Tuning an antibody Fv against a UbiC-associated domain protein

The target was a UbiC transcription regulator-associated domain-containing protein from a Candidatus Rokubacteria bacterium, possibly just one domain of it.

Target sequence: MNRQYYALTSQNPQLLGWRIVGLGVTAAEAERVAIATLPPLRADDLFAQTDHRNLRIVSRTEARRRYGITDHVVTSYYETDADRFLGDHQEA

The binder was an antibody Fv, with heavy chain (HC) and light chain (LC) variable domains.

Starting design: VH: QVQLQQSAAELARPGASVKMSCKASGYTFTNHAMHWIKQRPGQGLEWIGYILPRYGDAEYNQKFRDKTTLTADKSSSTAYMQLSSLTSEDSAVYYCARQYNPDIAFAYWGQGTLVTVSA VL: QAVVTQESALTTSPGETVTLTCRSSTGAVTTSDYPNWVQEKPDHLFTGLIGGTSIRVPGVPARFSGSLIGDKAALTITGAQTEDEAIYFCALDTADYSVFGGGTKLTVL

Predicted complex (target, then binder):
Amino acid sequence: MNRQYYALTSQNPQLLGWRIVGLGVTAAEAERVAIATLPPLRADDLFAQTDHRNLRIVSRTEARRRYGITDHVVTSYYETDADRFLGDHQEA
Amino acid sequence: QVQLQQSAAELARPGASVKMSCKASGYTFTNHAMHWIKQRPGQGLEWIGYILPRYGDAEYNQKFRDKTTLTADKSSSTAYMQLSSLTSEDSAVYYCARQYNPDIAFAYWGQGTLVTVSA
Amino acid sequence: QAVVTQESALTTSPGETVTLTCRSSTGAVTTSDYPNWVQEKPDHLFTGLIGGTSIRVPGVPARFSGSLIGDKAALTITGAQTEDEAIYFCALDTADYSVFGGGTKLTVL
């Protein structure tokens, strides 16, 4: 069964790129997986707030097109794919 | 400094193939998609496709799928485009353009490679 | 695929504000079309300006801004300068394809 949707987030997209935190056949499934994977949203947890705020649910085609993400990469939410489509600080 | 240095102009006969290059510097080559764009006089710009250099995956505009092959060499930080079965319709300037992030597809451009197809 | 339509030419003066537009044949341009703007100067010198509707490429002067106005994407140059005389292309970068408009020749007199 092909995965059709990816949930992506980042602490800092410019520095760290985007990481996969959910997958699913539907957008709703990918989102449910992501919410279960991320730390709970709490008022005193700025890292959790950032990850939840930056959460994006994208189709497989869009993940590939805009993020360079294939369906063979499964990462923890602490692992970064900094070598994927990251804006490089050295460009300035 | 981000730089995309494209290969020299090509003169080719109908039916031949040409392969042009786009050498990248000033950034991590495997971290950014590379797009290819065609410009014919009076016809504006046409998007050809892109390559993801890390894994070598390419996607094409359907118009160009049977015409073009996109490849990349990570060791030399170079993207390539091959045009096959050349016709006069392939005479154009071809550009590589680096994607910056998910929002900005066409941030940095090479200087273009002129392809002239003549009998 | 969509046909992307831009004004063929516009004229402005130094210090004036000018807005270029980008229309899609398939309907209203939205943020999901990820409008990009690219500048072409003489001898095929291409520079990216804007992507994702309004996000500037690093180093692009702040006088260039992007937005959605009605059903169109828009590039606004606030306080045009003589070096802004160029051809400006809009591109809609959808999930399935990218398509360029025909370009707008901006003259700054």

Numbering runs sequentially along each chain; binder residues carry HC or LC, and unlabelled residues are the target's. The starting site included a positively charged helical stretch, Arg64 to Arg66, the adjoining loop residues Tyr67 and Gly68, and, elsewhere in the sequence, Gln14 and Glu91. All structures and rankings here were computed, not measured. Each trial was compared with the parent, the best design up to that point.

Trial 1, HC P102D, ranked lower. In CDR-H3, the proline had rested against Arg66 and Tyr67. Aspartate might seem a natural partner for arginine, but the variant could not be placed reliably on the target. The ring's nonpolar surface or its hold on the loop's shape may have been missed.

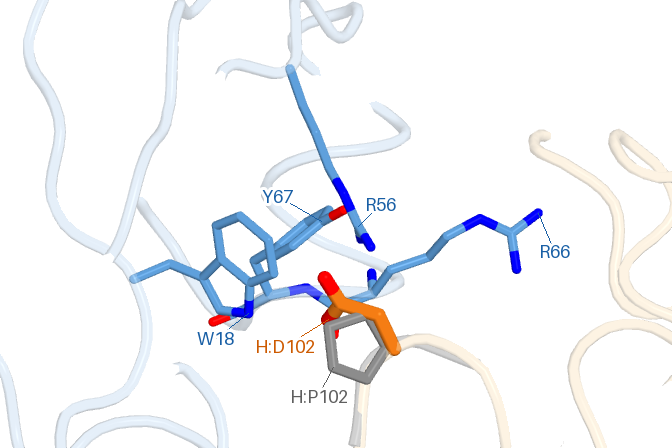
HC P102D overlaid on the parent's pose near Trp18, Arg56, Arg66 and Tyr67, with the old side chain gray, the new one orange and target residues blue. These views use one predicted model apiece and draw its polar contacts as dashes; some don't hold up in repeat predictions, and the text doesn't count them.

Trial 2, HC L52Y, ranked higher and became the parent. The CDR-H2 leucine had only packed against Gly68. Tyrosine kept that contact and hydrogen-bonded to the backbone of Arg65, Arg66 and Gly68. A helix end often exposes carbonyl oxygens, which probably suited its hydroxyl. The pose shifted, and HC Asp57 traded its salt bridge with Arg64 for a hydrogen bond to Thr70.

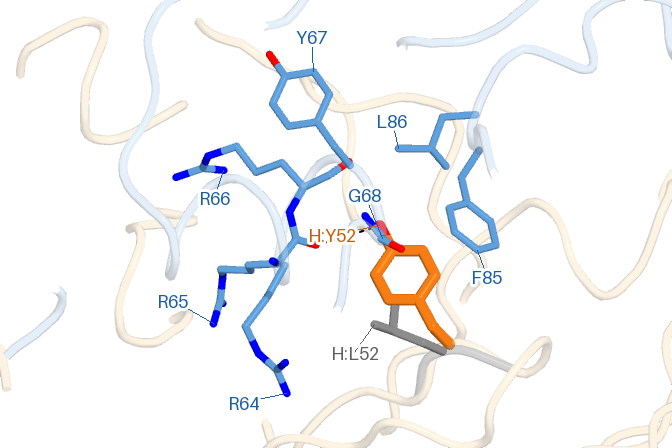
HC L52Y beside Arg64, Arg65, Arg66, Tyr67 and Gly68.

Trial 3, HC N31W + D57N + Q99W + D103Q, ranked far lower, with no dependable pose. HC Asp57 had bonded to Thr70 and HC Gln99 to the Arg66 backbone, while the other two positions only grazed the target. A bulky tryptophan may have disrupted the glutamine's bond, though no replacement was tested alone.

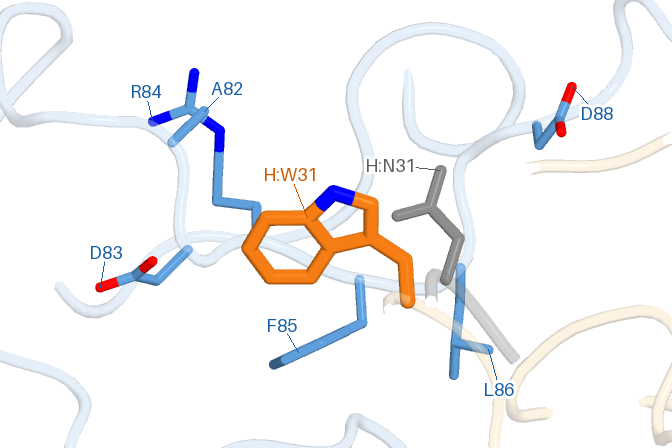
HC N31W overlaid on the parent's pose near Arg84, Phe85 and Leu86.

In trial 4, HC Y55R + P102Y + LC S98T ranked far lower and left the complex uncertain. HC Tyr55 had packed on His72, HC Pro102 on Arg66, Tyr67 and Leu86, and LC Ser98 had hydrogen-bonded to Arg65. A change in charge or bulk at any of these working contacts could have been responsible.

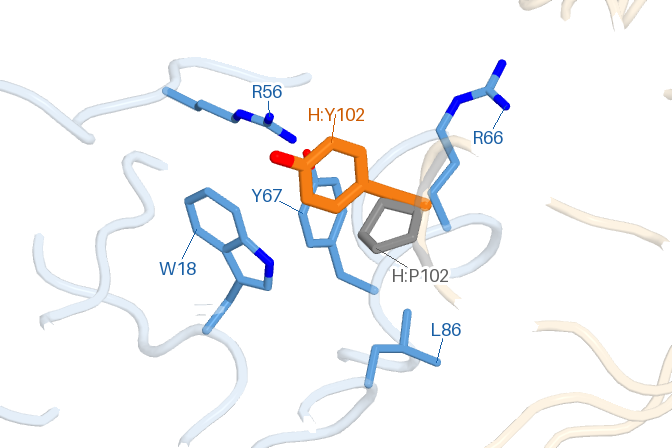
HC P102Y overlaid on the parent's pose near Trp18, Arg66, Tyr67 and Leu86.

Trial 5, HC H32I + Y52V + LC A95G, also ranked far lower, without a trustworthy pose. Valine had neither the reach nor the hydroxyl for the backbone bonds of HC Tyr52, making it a plausible cause. However, HC His32, which had packed on Leu86, and the lightly touching LC Ala95 changed too.

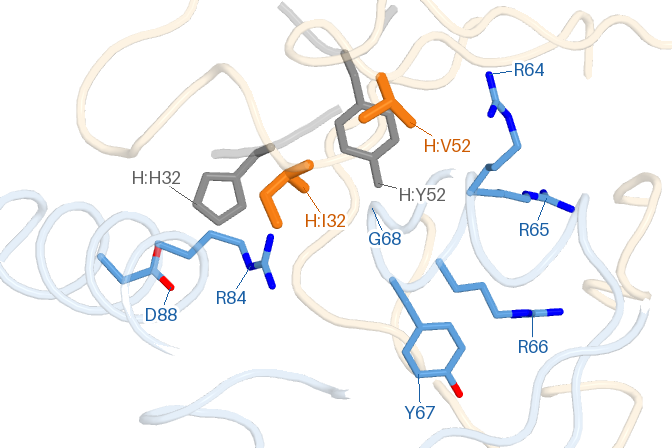
HC Y52V and H32I near Arg65, Arg66, Gly68, Arg84 and Asp88.

Trial 6, HC Y100R + N101G + I104L + LC T94S, ranked lower. HC Arg100 turned a glancing contact with Glu91 into a salt bridge, and HC Asp103 paired with Arg56, while the other new HC residues hardly engaged. LC Ser94, however, lost the backbone hydrogen bond that threonine had made to Arg65. Extra charge pairs evidently did not guarantee a better design.

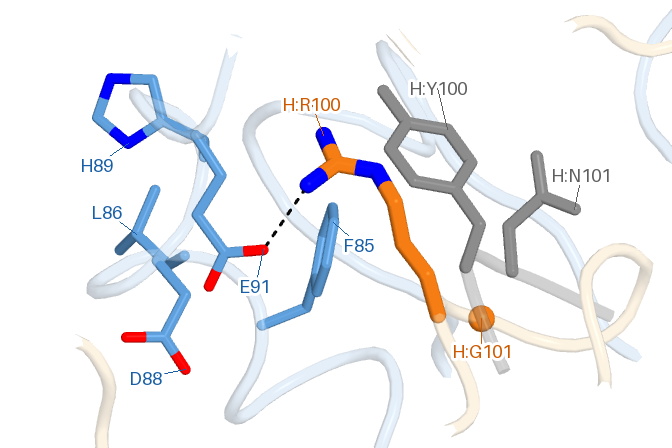
HC Y100R and N101G near Leu86, Asp88, His89 and Glu91.

With HC Y52L + R54G + Y55F + Y100H, trial 7 ranked far lower. HC Leu52 still packed on Gly68 but could not make the tyrosine's backbone bonds, and in the shifted pose HC Gln99 lost its bond to Arg66. HC Phe55 packed on His72 and Val73, while HC Gly54 and HC His100 made no lasting contact. The lost hydrogen bonds were the likeliest explanation, consistent with trial 2.

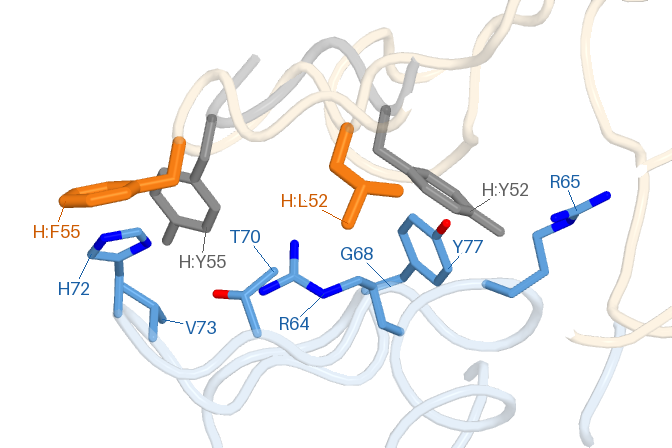
HC Y52L and Y55F near Arg65, Gly68, His72 and Val73.

Trial 8, HC N101T + LC I55N + T94G, ranked far higher and was carried forward. Little changed at the replaced positions: HC Thr101 brushed Gln14, LC Asn55 had no steady contact, and LC Gly94 kept the backbone bond to Arg65. The pose moved, though. In CDR-H1, HC Thr28 and HC Asn31 now bonded to the Leu15 backbone, and the asparagine packed on Leu16, while LC Tyr97 lost its bond to Arg65. This new foothold probably explained the gain, but no single replacement could be credited.

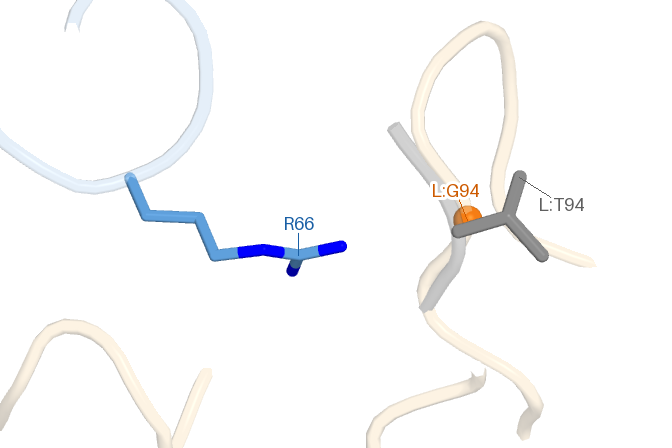
LC T94G near Arg66, with the old binder overlaid on the new pose.

Trial 9, HC Y52K + LC D93E + G94S, ranked far lower and yielded no reliable complex. Besides removing the HC Tyr52 ring, it altered two CDR-L3 anchors: LC Asp93, salt-bridged to Arg65 and Arg66, and LC Gly94. Glutamate preserved the charge but may have carried it too far out, and lysine brought a positive charge toward the arginines.

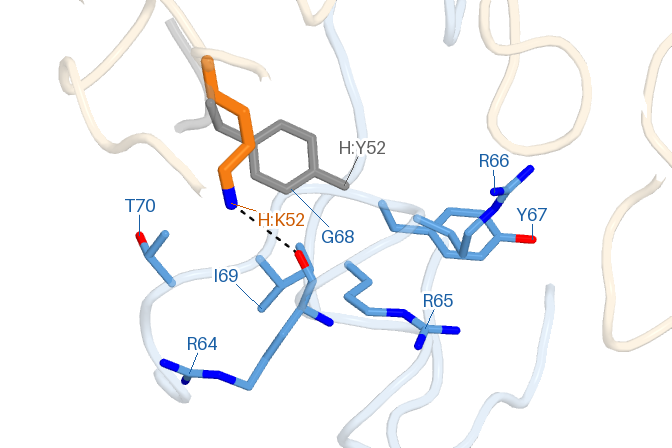
HC Y52K beside Arg65, Arg66, Gly68 and Thr70.

Trial 10, HC Y50D + LC S32W + Y34S + A95Y, ranked far lower, again with the pose unresolved. HC Tyr50 had packed on Arg65, and LC Tyr34 had bonded to Glu62 and packed on it and Arg66. Aromatic rings make good surfaces for arginine to lie against. Losing them, or adding bulk where small residues had skimmed the helix, may have spoiled the fit.

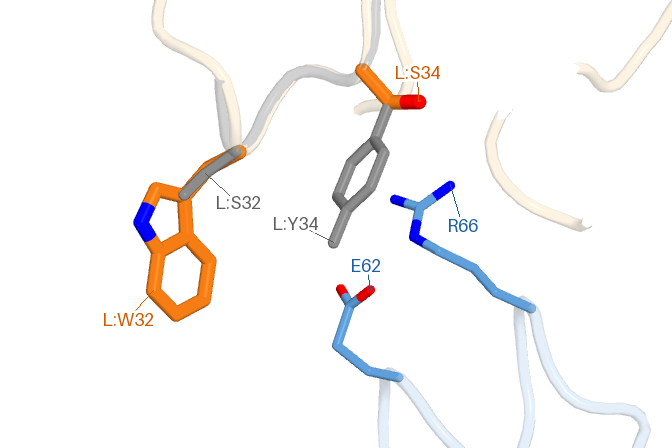
LC S32W and Y34S overlaid on the parent's pose near Glu62 and Arg66.

LC A95D, alone in trial 11, ranked far lower. The alanine had lightly touched Thr61, Arg65 and Arg66, but the aspartate found no steady partner. HC Pro102 gained a backbone bond to Arg66, while the contacts of HC Thr28 with Leu15, HC Asn31 with Leu16 and HC Trp47 with Arg65 disappeared. In this parent, the unpaired charge seemed to unsettle the wider interface.

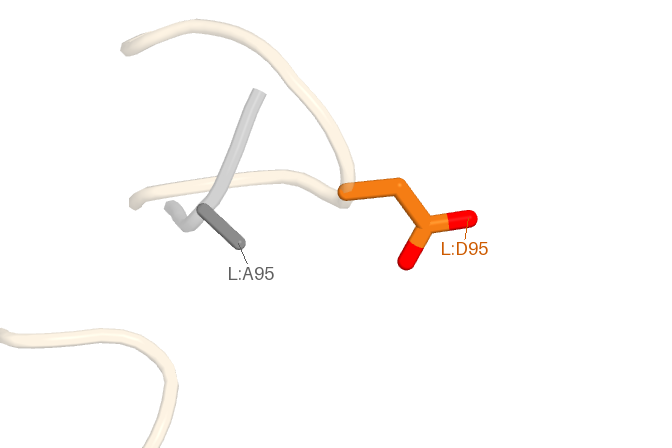
LC A95D, with the old binder overlaid on the new pose and no target residue close enough to draw.

Trial 12, HC Y52R + Y55R + R98K + LC D96Y, ranked far lower, and no convincing pose emerged. It removed the CDR-H2 tyrosines that covered Gly68, Thr70, His72 and Val73, and replaced HC Arg98, which had bonded to Gln14. It also removed an acid near Arg65, so a more positive binder faced a positive patch, possibly causing repulsion.

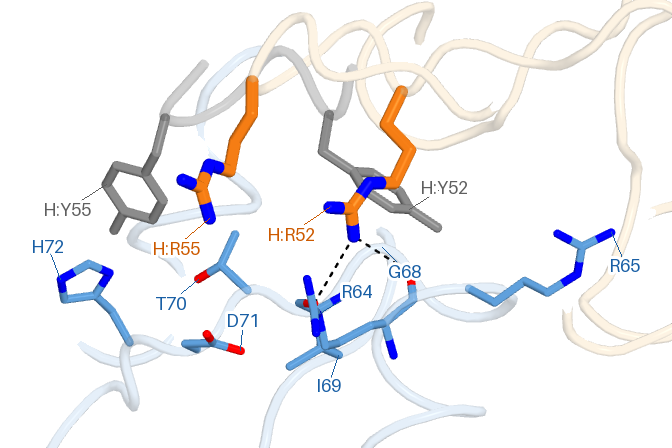
HC Y52R and Y55R near Arg64, Arg65, Gly68, Thr70 and His72.

Trial 13, HC N31P + Y55F + Y100K + LC A95G, ranked lower. HC Pro31 still packed on Leu16 and Gly17 but could not donate the asparagine's hydrogen bond to Leu15. HC Lys100 kept a backbone bond to Gln14 without the tyrosine's packing, and HC Phe55 preserved its ring contacts. As the pose shifted, HC Thr28 and LC Gly94 lost their bonds, and these losses together apparently outweighed a new one from HC Pro102 to Arg66.

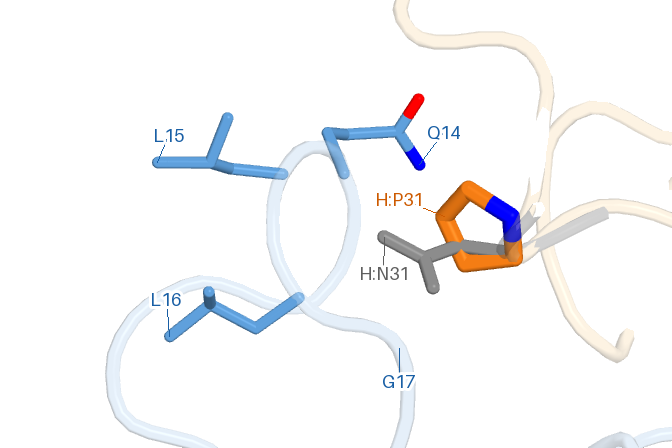
HC N31P beside Gln14, Leu15, Leu16 and Gly17.

In trial 14, HC R98I + LC S32K + Y34L + D96E ranked far lower. HC Ile98 lost the hydrogen bond to Gln14, and LC Leu34 packed on Arg66 but no longer engaged Glu62. The other two positions stayed marginal, while HC Thr28, HC Trp47 and HC Tyr52 each shed a contact. Nonpolar side chains seemed poor substitutes where polar tips had been bonding.

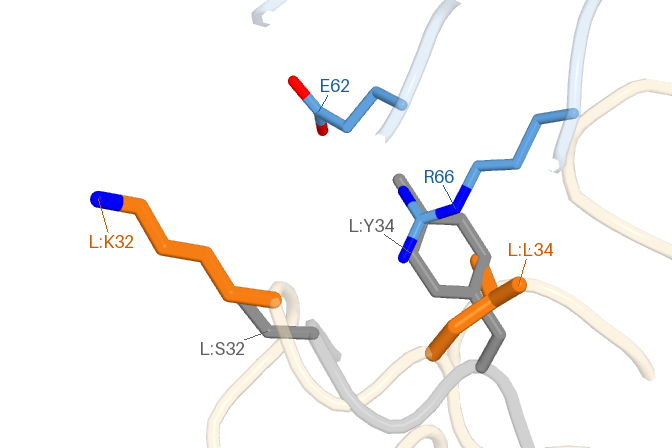
LC Y34L and S32K near Glu62 and Arg66.

Trial 15, HC Y50E + LC Y34H + G94N + A95Y, ranked far lower. Its contacts looked reasonable: HC Glu50 salt-bridged Arg65, LC His34 bonded to Arg66, LC Asn94 kept the backbone bond, and LC Tyr95 packed on Thr61 and Glu62. Yet Arg65 lost its packing with HC Tyr50 and HC Trp47, and Glu62 its bond with LC Tyr34. Aromatic cover may have suited Arg65 better than another opposite charge.

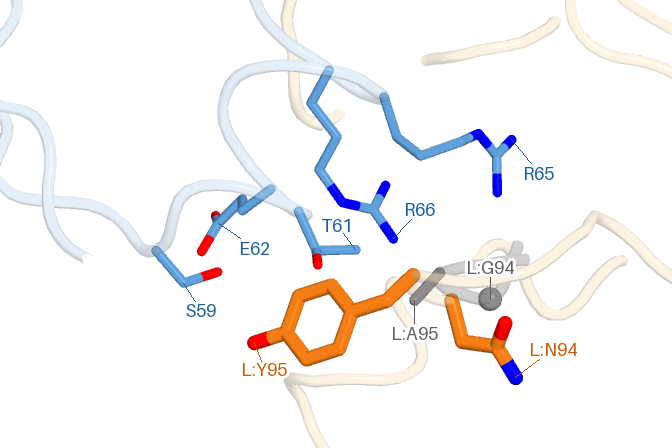
LC A95Y and G94N near Thr61, Glu62, Arg65 and Arg66.

Trial 16, LC Y34L on its own, ranked far lower. Leucine retained the packing on Arg66 but gave up both the hydrogen bond and the packing with Glu62. LC Ser32 gained a backbone bond to Arg66, and HC Thr28 lost its bond to Leu15. This isolated the value of the CDR-L1 tyrosine, which probably lay in spanning Glu62 and Arg66 with its hydroxyl and ring.

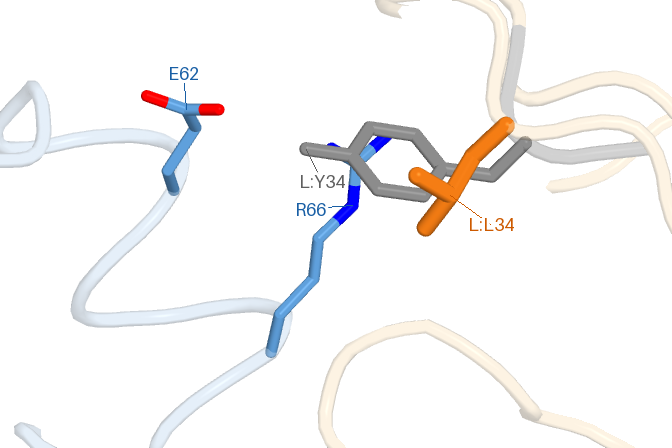
LC Y34L beside Glu62 and Arg66.

Trial 17, HC H32F + R54L + G56N + LC A95D, ranked higher and became the parent. This time LC Asp95 packed on Thr61 and formed a salt bridge with Arg66. HC Phe32 kept the histidine's packing on Gln14 without its hydrogen bond, HC Leu54 grazed Val73, and HC Asn56 had no steady contact. HC Tyr52 gained packing on Arg65 and lost it on Thr70, and HC Asn31 no longer packed on Leu16. Given trial 11, the accompanying HC replacements presumably let the aspartate find its partner, though the contacts did not show how.

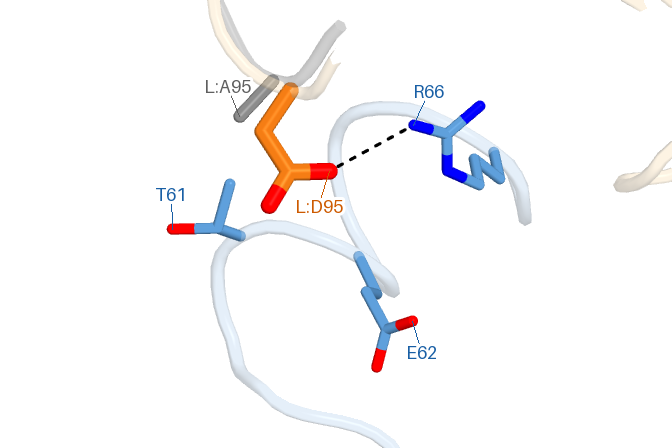
LC A95D beside Thr61, Glu62 and Arg66.

That variant was the best overall, ranking far higher than the start, with a confidently predicted interface. It carried HC H32F + L52Y + R54L + G56N + N101T and LC I55N + T94G + A95D.

Final design: VH: QVQLQQSAAELARPGASVKMSCKASGYTFTNFAMHWIKQRPGQGLEWIGYIYPLYNDAEYNQKFRDKTTLTADKSSSTAYMQLSSLTSEDSAVYYCARQYTPDIAFAYWGQGTLVTVSA VL: QAVVTQESALTTSPGETVTLTCRSSTGAVTTSDYPNWVQEKPDHLFTGLIGGTSNRVPGVPARFSGSLIGDKAALTITGAQTEDEAIYFCALDGDDYSVFGGGTKLTVL

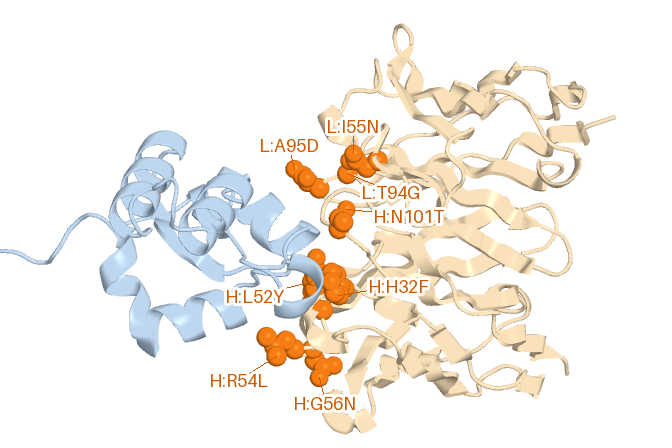
The final complex, with the target pale blue, the binder pale orange and side chains that differ from the start as orange spheres.

The predictions favored a binder built around Arg65 and Arg66. These were met by rings at HC Trp47, HC Tyr50, HC Pro102 and LC Tyr34, a short acid at LC Asp93, and hydrogen bonds from HC Gln99, LC Ser98 and the LC Gly94 backbone. Single replacements gave the clearest support to tyrosine at HC 52 for the backbone around the helix end, tyrosine at LC 34 for Glu62, and proline over aspartate at HC 102. Around this core, HC Glu59 paired with Arg64, HC Tyr55 covered His72 and Val73, and HC Asp57 bonded to Thr70 and His72. A second patch at Gln14 and Leu15 took hydrogen bonds from HC Asn31 and HC Arg98, and aromatic packing from HC Phe32 and HC Tyr100.

The predictions disfavored replacing the hydrogen-bonding tyrosines at HC 52 and LC 34, and sets of replacements that put positive charge into CDR-H2 or traded ring packing for charge. An added acid was favored only in context: aspartate at LC 95 belonged to a higher-ranking design when it reached Arg66, and to a far lower-ranking one when it went unpaired.